A binder for this site on the bacterial phosphoesterase HXTX had to satisfy mixed chemistry: basic side chains, histidines and exposed backbone, all needing polar partners or water, lay among aromatic and aliphatic groups. All structures and binding outcomes described here came from computational prediction and were not measured.

Target sequence: MKTLHPLILTAKIADADLQPFDDLRQKHFPPDRNFLRAHLTMFHRLPGEYIDKIIEDLQDVAEVHSATAEVSGIRHLGAGVAFTITSPELLEIHLRLKQVWRPWLGGQDMQKWQPHITIQNKVSRTTADATYQKLAAEFRPHSIEIVGLDLWRYMGGPWEHNTSQAFRPWLDR

Starting 77-residue minibinder: QELSEAERLELIDNMAAELFKGSDYLGEAAGNPDGAAEDFRQAMEENMTPEARELFERLGLKSPDEAAAEFREFLRQ

Computed backbone of the complex, before any changes:
Amino acid sequence: MKTLHPLILTAKIADADLQPFDDLRQKHFPPDRNFLRAHLTMFHRLPGEYIDKIIEDLQDVAEVHSATAEVSGIRHLGAGVAFTITSPELLEIHLRLKQVWRPWLGGQDMQKWQPHITIQNKVSRTTADATYQKLAAEFRPHSIEIVGLDLWRYMGGPWEHNTSQAFRPWLDR
Amino acid sequence: QELSEAERLELIDNMAAELFKGSDYLGEAAGNPDGAAEDFRQAMEENMTPEARELFERLGLKSPDEAAAEFREFLRQ
């Protein structure tokens, strides 16, 4: 699919829950290849020409309460390390959007979605082994809060933030 | 049998998805197309499935280096 300035969709993680992953990414991701903060990608390449329709679809699915997700595991990527994320609520949102957006989706977004937060990539196998062993020894499953959806625009470099769609907090004010 | 630019971009996207199954390769390519192209070339040496080979042949590519150059150009679109 050819598109001008494709869009990326990520799950918006509460700042306090995201910060430890971003700290690990700053520590373990090679600095000359680390252009992004820690993130949880939902869709990798959406058509920028349809941004108004995409925003409307996001508004429709974001009329939900904030959701918990479980940091359920740690995965060796060969050249890095990622944390596995499990969330039935986020899977439901992803499935609904995938059904609506199917005619637009490229190869990566047509695959089964495996939610994860990468904190290291582009390192030697030996380096990844050491990081994996240390983090796996310390790993305990825990919950994080998903508070919305973030839409980004790919401009050939770092991602430009476009908009957020907030979920409803449980303690509605 | 001439492929349009749009058809070539779609085939390269599908090839990348096949080679990098389970990876966020577009997110990792942000700001570093040269490194991403090298990753593509290396994945061809390690992960060349029948599906990826079919796409490689449809693109009329002759080497992993040519495929990596096409992927680099895909990232610039």
């Amino acid at each position: 699919m050819k598109t001008l300035h494709p869009l990326i969709l990520t799950a918006k993680i509460a700042d306090a829950d995201l910060q430890p992953f971003d700290d690990l990414r700053q520590k373990h991701f090679p600095p000359d290849r680390n252009f992004l903060r820690a993130h949880l990608t939902m869709f990798h390449r959406l058509p920028g020409e349809y941004i108004d329709k995409i925003i409307e679809d996001l508004q429709d699915v974001a009329e939900v309460h904030s959701a918990t997700a479980e940091v359920s595991g740690i995965r060796h990527l060969g050249a890095g390390v990622a944390f596995t994320i499990t969330s039935p609520e986020l899977l439901e949102i992803h499935l609904r959007l995938k059904q609506v957006w199917r005619p637009w989706l490229g190869g990566q977004d047509m695959q089964k979605w495996q939610p994860h937060i990468t904190i290291q990539n582009k390192v030697s196998r030996t380096t990844a082994d050491a990081t994996y062993q240390k983090l796996a020894a310390e790993f305990r499953p825990h919950s994080i809060e998903i508070v919305g959806l973030d839409l980004w625009r790919y401009m050939g470099g770092p991602w430009e933030h476009n908009t957020s769609q907030a979920f409803r907090p449980w303690l509605d004010r | 049998q001439e492929l349009s630019e749009a058809e070539r971009l779609e085939l390269i996207d599908n090839m990348a998805a096949e080679l990098f199954k389970g990876s966020d390769y577009l997110g990792e390519a942000a700001g570093n197309p040269d490194g991403a192209a090298e990753d593509f070339r290396q994945a061809m040496e390690e992960n060349m499935t029948p599906e990826a080979r079919e796409l490689f042949e449809r693109l009329g590519l002759k080497s992993p280096d040519e495929a990596a150059a096409e992927f680099r150009e895909f990232l610039r679109q």

In the starting model, binder helix 1 ran past target K2, G107 and Q108. Binder D24, in the following loop, hydrogen-bonded to target H39, T41 and H44. Helix 2 met target R45, Q108 and K122, and binder D39 formed salt bridges with target R33 and K122. Every substitution below was made in the binder and compared with the current lead, the best design up to that point.

## Round 1: L26F

The predicted effect of L26F on binding was essentially null. In helix 2, leucine had packed against target H44 and R45, whereas phenylalanine kept R45 and exchanged H44 for P6 and Y154. Binder S23 also gained a hydrogen bond to target N121. The larger ring apparently traded contacts without net benefit, and the starting design remained the current lead.

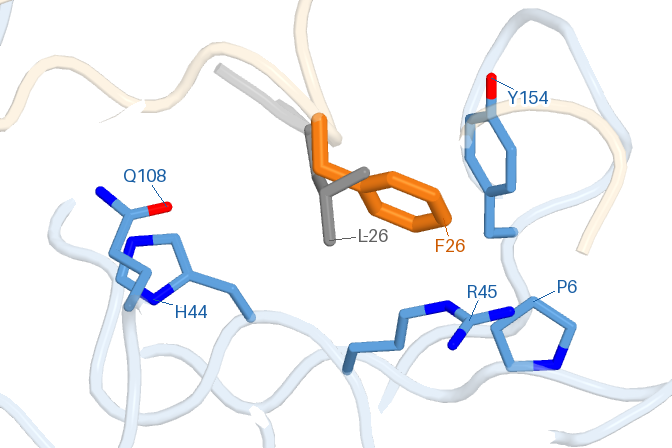
L26F with target P6, H44, R45, Q108 and Y154, showing the old side chain in gray, the new one in orange and target residues in blue. Only one of the repeated predictions is pictured each time, with dashes for its possible hydrogen bonds; the text goes by what most predictions agree on, which may be fewer bonds.

## Round 2: D13N

Introducing D13N gave a predicted improvement in binding. This helix 1 position only grazed target G106 and G107 before and after, but binder S23 gained a hydrogen bond to target N121. A neutral amide may sit more comfortably than a carboxylate beside glycine backbone carbonyls, though the direct contacts did not explain the gain. D13N was carried forward.

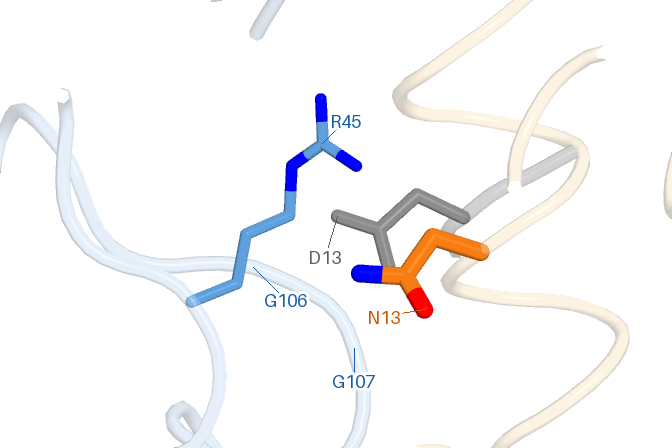
D13N with target R45, G106 and G107.

## Round 3: N14P and E28I

With N14P and E28I made together, the model indicated that binding would be severely compromised. No reliable complex emerged. Binder N14 had hydrogen-bonded to the backbone of target G107, while E28 had a hydrogen bond to target N121 and a salt bridge to K122. Neither replacement could make those bonds, and proline may also have distorted helix 1. The two effects could not be separated, and both substitutions were dropped.

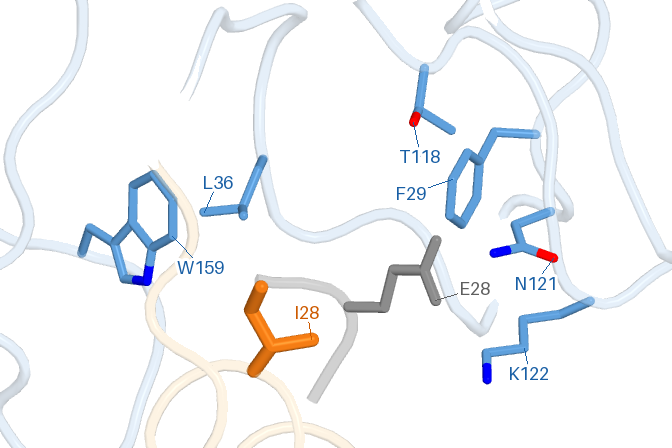
E28I laid onto the earlier design's pose, with target F29, L36, T118, N121, K122 and W159.

## Round 4: N13E

Carrying N13E, the binder formed a weaker predicted interaction than the current lead. Glutamate rested against target G106, which asparagine had only brushed, but the hydrogen bonds from binder N14 to target G107 and from binder S23 to target N121 disappeared. A longer, charged side chain may have nudged the helix out of place. Asparagine stayed.

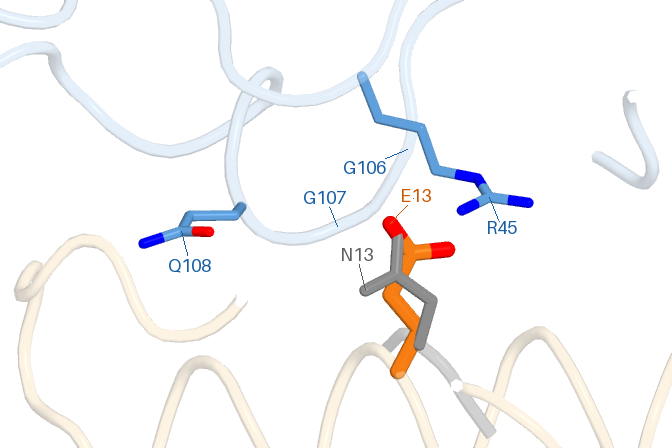
N13E with target R45, G106, G107 and Q108.

## Round 5: N13S

With N13S in place, the binder was predicted to underperform the current lead by a wide margin, and the model found no convincing placement for it. Asparagine's faint contact with target G106 and G107 did not account for so large a drop. Since serine is also neutral, lack of charge was evidently not enough here, and the amide's size or shape may have mattered. N13 was retained.

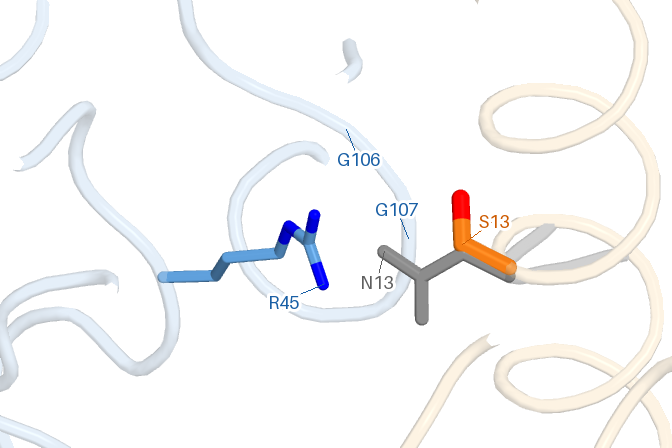
N13S laid onto the earlier design's pose, with target R45, G106 and G107.

## Round 6: S23T and G27A

Grafting S23T and G27A onto the current lead improved its predicted grip. In the loop, T23 kept serine's backbone hydrogen bond to target Q108 but lacked the bond to N121. In helix 2, G27 had scarcely reached target L36 and W159, whereas A27 packed against W159. A methyl group suits an indole surface, and alanine stabilizes helices better than glycine, but neither substitution was tested alone. Both were kept.

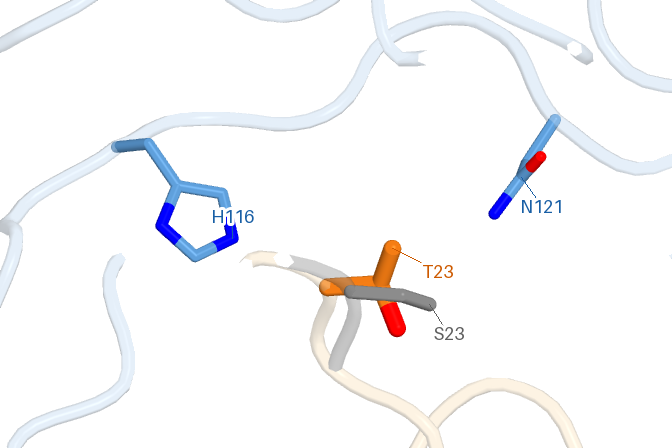
S23T with target H116 and N121.

## Round 7: L9F and E28L

The computed effect of L9F with E28L was favorable. In helix 1, F9 kept leucine's contact with target K2 and added R45, whose guanidinium group is a good partner for an aromatic ring. L28 gave up glutamate's bonds to target N121 and K122 but still lay against the lysine.

Elsewhere, binder L26 shifted from target H44 to I8 and Y154, binder Y25 gained a backbone hydrogen bond to target Q108, and binder D39 lost its salt bridge to target K122. Better packing plausibly outweighed the lost charge pairs, and the two substitutions entered the current lead together.

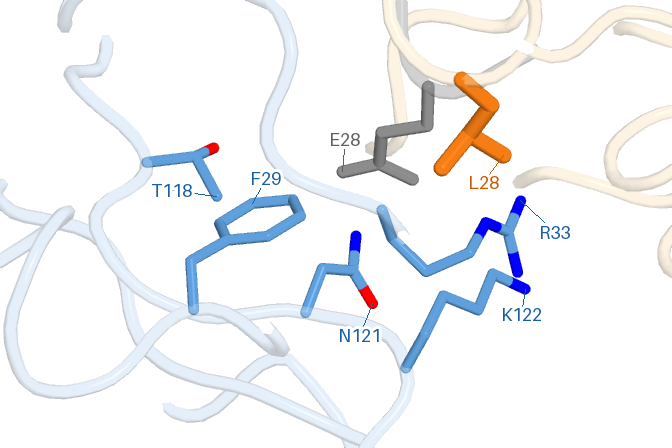
E28L with target F29, R33, T118, N121 and K122.

## Round 8: A30I and Q77W

Introducing A30I and Q77W brought a steep decline in predicted binding. Loop residue A30 had packed against target L36, and isoleucine added F35, G157, P158 and W159. At the binder's C-terminus, glutamine had only skimmed the target, while tryptophan packed against target K2 and made a backbone hydrogen bond to R45.

However, binder L26 slipped from target I8 and Y154 back to H44, and binder Y25 lost its backbone bond to target Q108. The extra bulk may have levered helix 2 out of its seat. Neither substitution was kept.

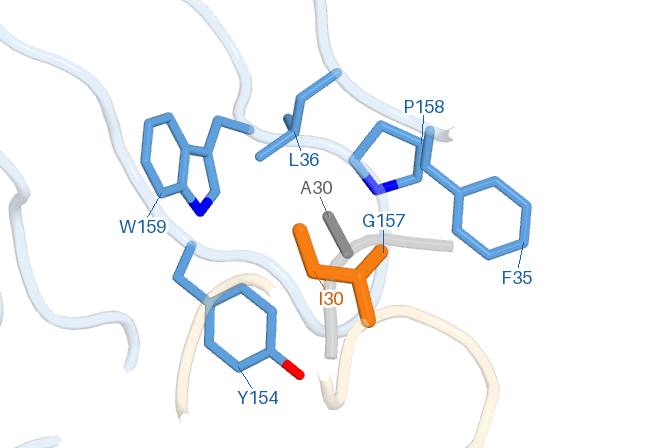
A30I with target F35, L36, Y154, G157, P158 and W159.

## Round 9: L26F

Made on this later background, L26F was expected to compromise binding badly. The model could not settle on a complex. Leucine by now packed against target I8 and Y154, with a backbone hydrogen bond to W159. The ring had been tolerated in round 1, so the shifted helix probably left less room for it. L26 stayed.

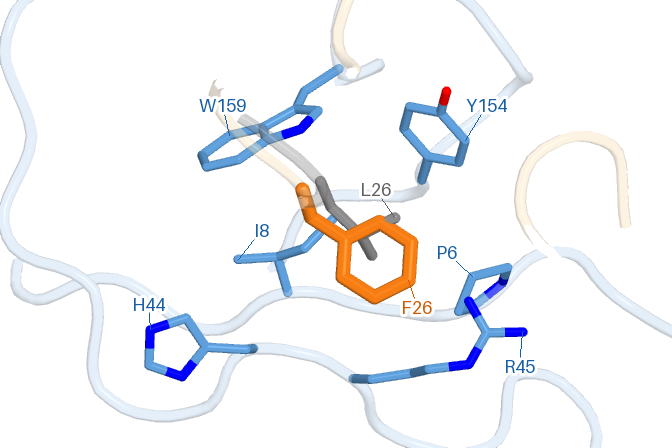
L26F with target P6, I8, H44, R45, Y154 and W159.

## Round 10: A36P

Carrying A36P, the binder had a far weaker predicted interaction than the current lead, with no dependable binding geometry. Alanine had made only marginal contact with target R33, so lost packing was an unlikely cause. Proline may instead have disturbed helix 3, which presents binder D39 to that arginine. It was rejected.

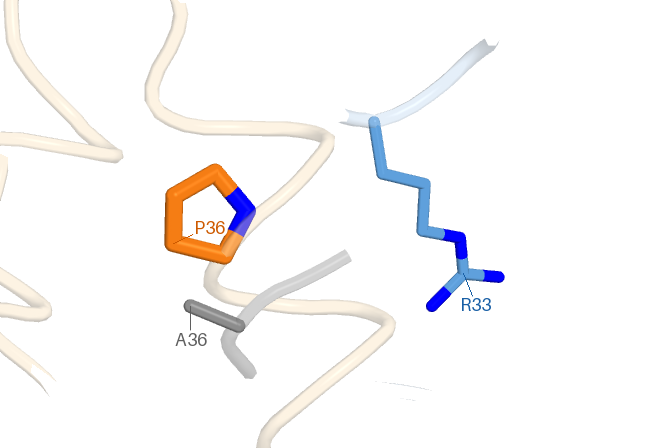
A36P with target R33.

## Round 11: F9Y and Y25I

With F9Y and Y25I in place, the binder was predicted to fall far short of the current lead and could not be placed reliably. Binder F9 had packed against target K2 and R45, while Y25 had both packed against target Q108 and bonded to it through the backbone. An added hydroxyl at position 9 or the loss of the ring at 25 could have been responsible. Both were discarded.

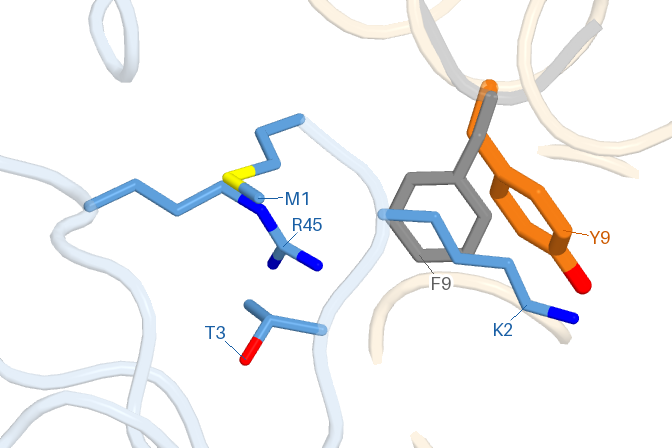
F9Y laid onto the earlier design's pose, with target M1, K2, T3 and R45.

## Round 12: E10D

Grafting E10D onto the current lead tightened its modelled grip. Glutamate had hydrogen-bonded to the backbone of target M1, whereas the shorter aspartate made no lasting target contact. Meanwhile binder N13 packed against target G107, and binder G31 formed backbone-to-backbone hydrogen bonds with target G156 and G157. Releasing helix 1 from the target's N-terminus may have let the binder settle better elsewhere. E10D was carried forward.

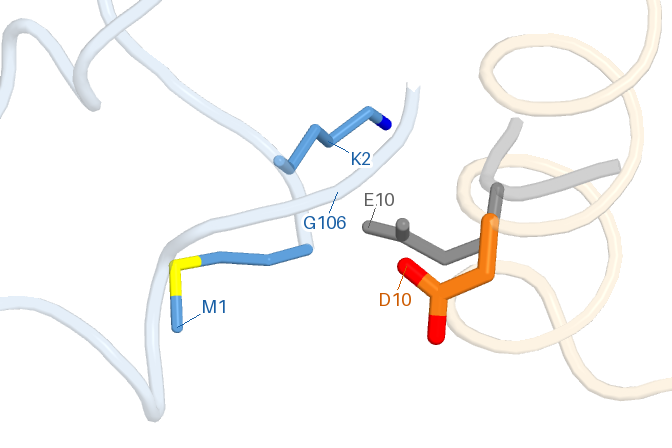
E10D with target M1, K2 and G106.

## Round 13: L26V and A29F

The predicted effect of L26V with A29F was strongly unfavorable. Leucine had packed against target P6, I8, R45 and Y154 and made a backbone bond to W159, but valine retained only Y154. Binder A29 had packed against and backbone-bonded to target Y154, whereas phenylalanine merely brushed target K122. Binder Y25 also lost its backbone bond to target Q108. Valine was plausibly too short and phenylalanine too large, though their shares were unresolved. The current lead stood.

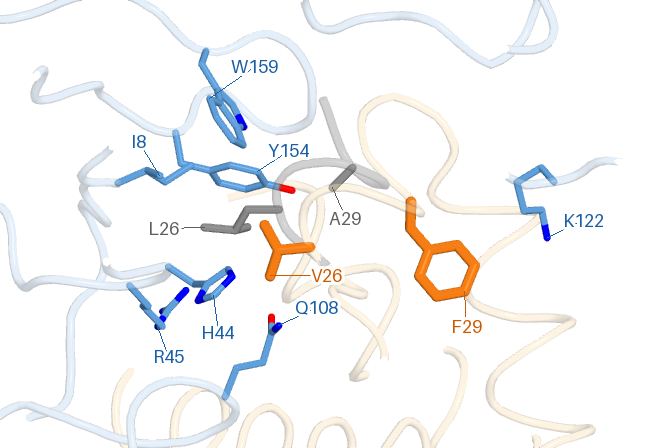
L26V and A29F with target I8, H44, R45, Q108, K122, Y154 and W159.

## Round 14: E5Y and Y25T

Introducing E5Y and Y25T produced a large decline in computed binding. Tyrosine at binder position 5 packed against target K2 in place of a salt bridge, and T25 hardly reached target Q108. Binder N13 and A17 lost their packing against target G107, and A17 lost its backbone bond to target Q111. New hydrogen bonds from binder D10 to target G107 and from binder G22 to target H116 and T118 suggested a shifted, poorer fit. The pair was dropped.

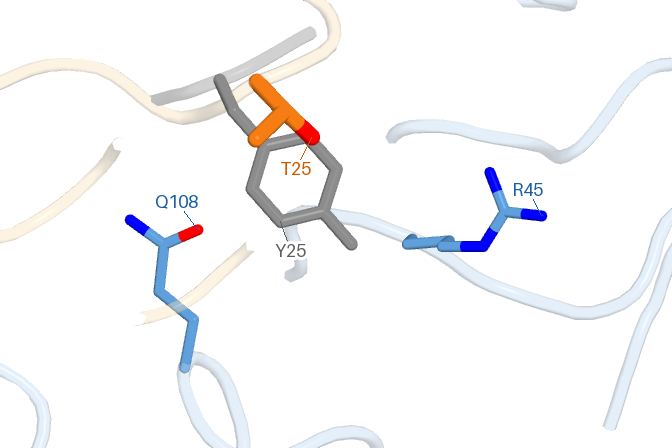
Y25T with target R45 and Q108.

## Round 15: Y25I

Y25I alone was expected to compromise binding severely, and it yielded no credible complex. Tyrosine had offered target Q108 a broad, flat surface alongside its backbone hydrogen bond. Isoleucine, shorter and branched near the backbone, probably could not reproduce that fit. This substitution may therefore have sufficed to cause the loss in round 11, leaving the effect of F9Y unknown. Y25 stayed.

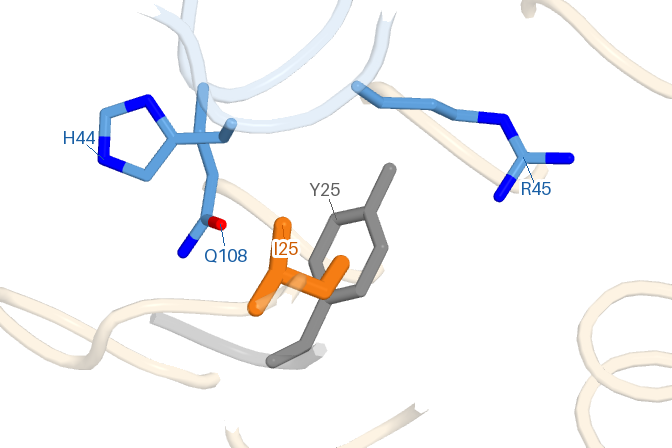
Y25I laid onto the earlier design's pose, with target H44, R45 and Q108.

## Round 16: E5R and Y25T

Carrying E5R and Y25T, the binder formed a much weaker predicted interaction than the current lead, with no well-defined placement. Arginine put a positive charge where binder E5 had paired with target K2, and threonine again removed the ring that lay against target Q108. Either could have contributed, and neither was kept.

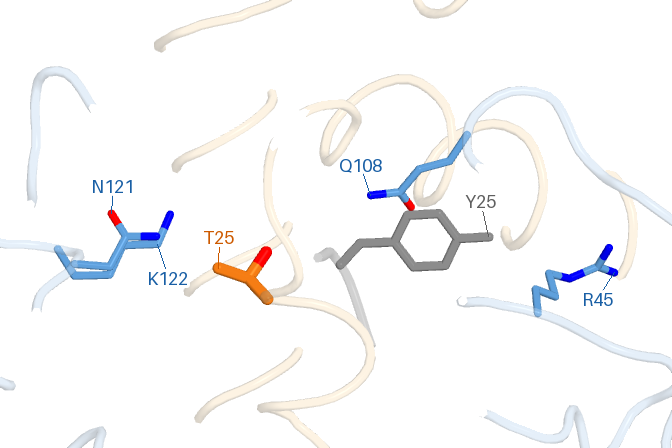
Y25T with target R45, Q108, N121 and K122.

## The final design and the site's preferences

The best design was the lead from round 12, carrying L9F, E10D, D13N, S23T, G27A and E28L. Its interface was modelled with confidence, and its predicted binding was far better than that of the starting design.

Final sequence: QELSEAERFDLINNMAAELFKGTDYLALAAGNPDGAAEDFRQAMEENMTPEARELFERLGLKSPDEAAAEFREFLRQ

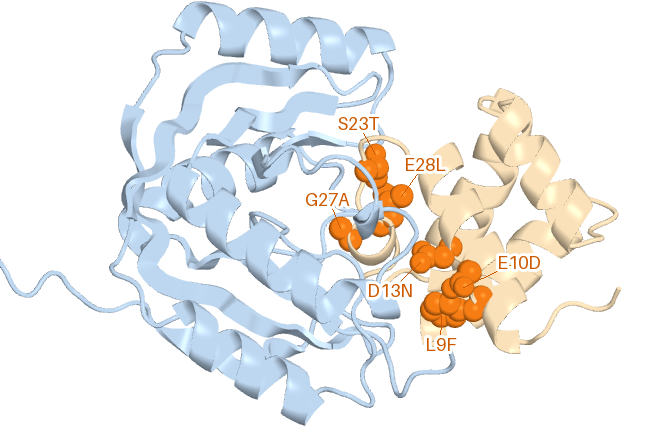
The whole final complex, with the target in pale blue, the binder in pale orange and side chains that differ from the start as orange spheres.

The predictions favored a closely fitted helix 2. That meant tyrosine at binder position 25 against target Q108, and leucine at 26 among target P6, I8, R45 and Y154. Around them, the best design had alanines at 27, 29 and 30 against target W159, Y154 and L36, and leucine at 28 along target K122. Binder G31 paired with the backbone of target G156 and G157.

On helix 1, the predictions favored asparagine at 13 beside target G107, aspartate over glutamate at 10 and, as part of a paired change, phenylalanine at 9 against target R45. Polar anchors in the final model included binder E5 to target K2, N14 to G107, T23 to Q108 and N121, D24 to T41 and H44, and D39 to R33, although none was tested alone.

The predictions disfavored isoleucine at binder position 25, glutamate or serine at 13, proline at 36, and phenylalanine at 26 once helix 2 had shifted. Variants with threonine at 25, proline at 14 or bulk at 29 or 30 also fared poorly, though always alongside another substitution. Extra local contacts were best avoided when they came at the cost of those made by binder Y25 and L26.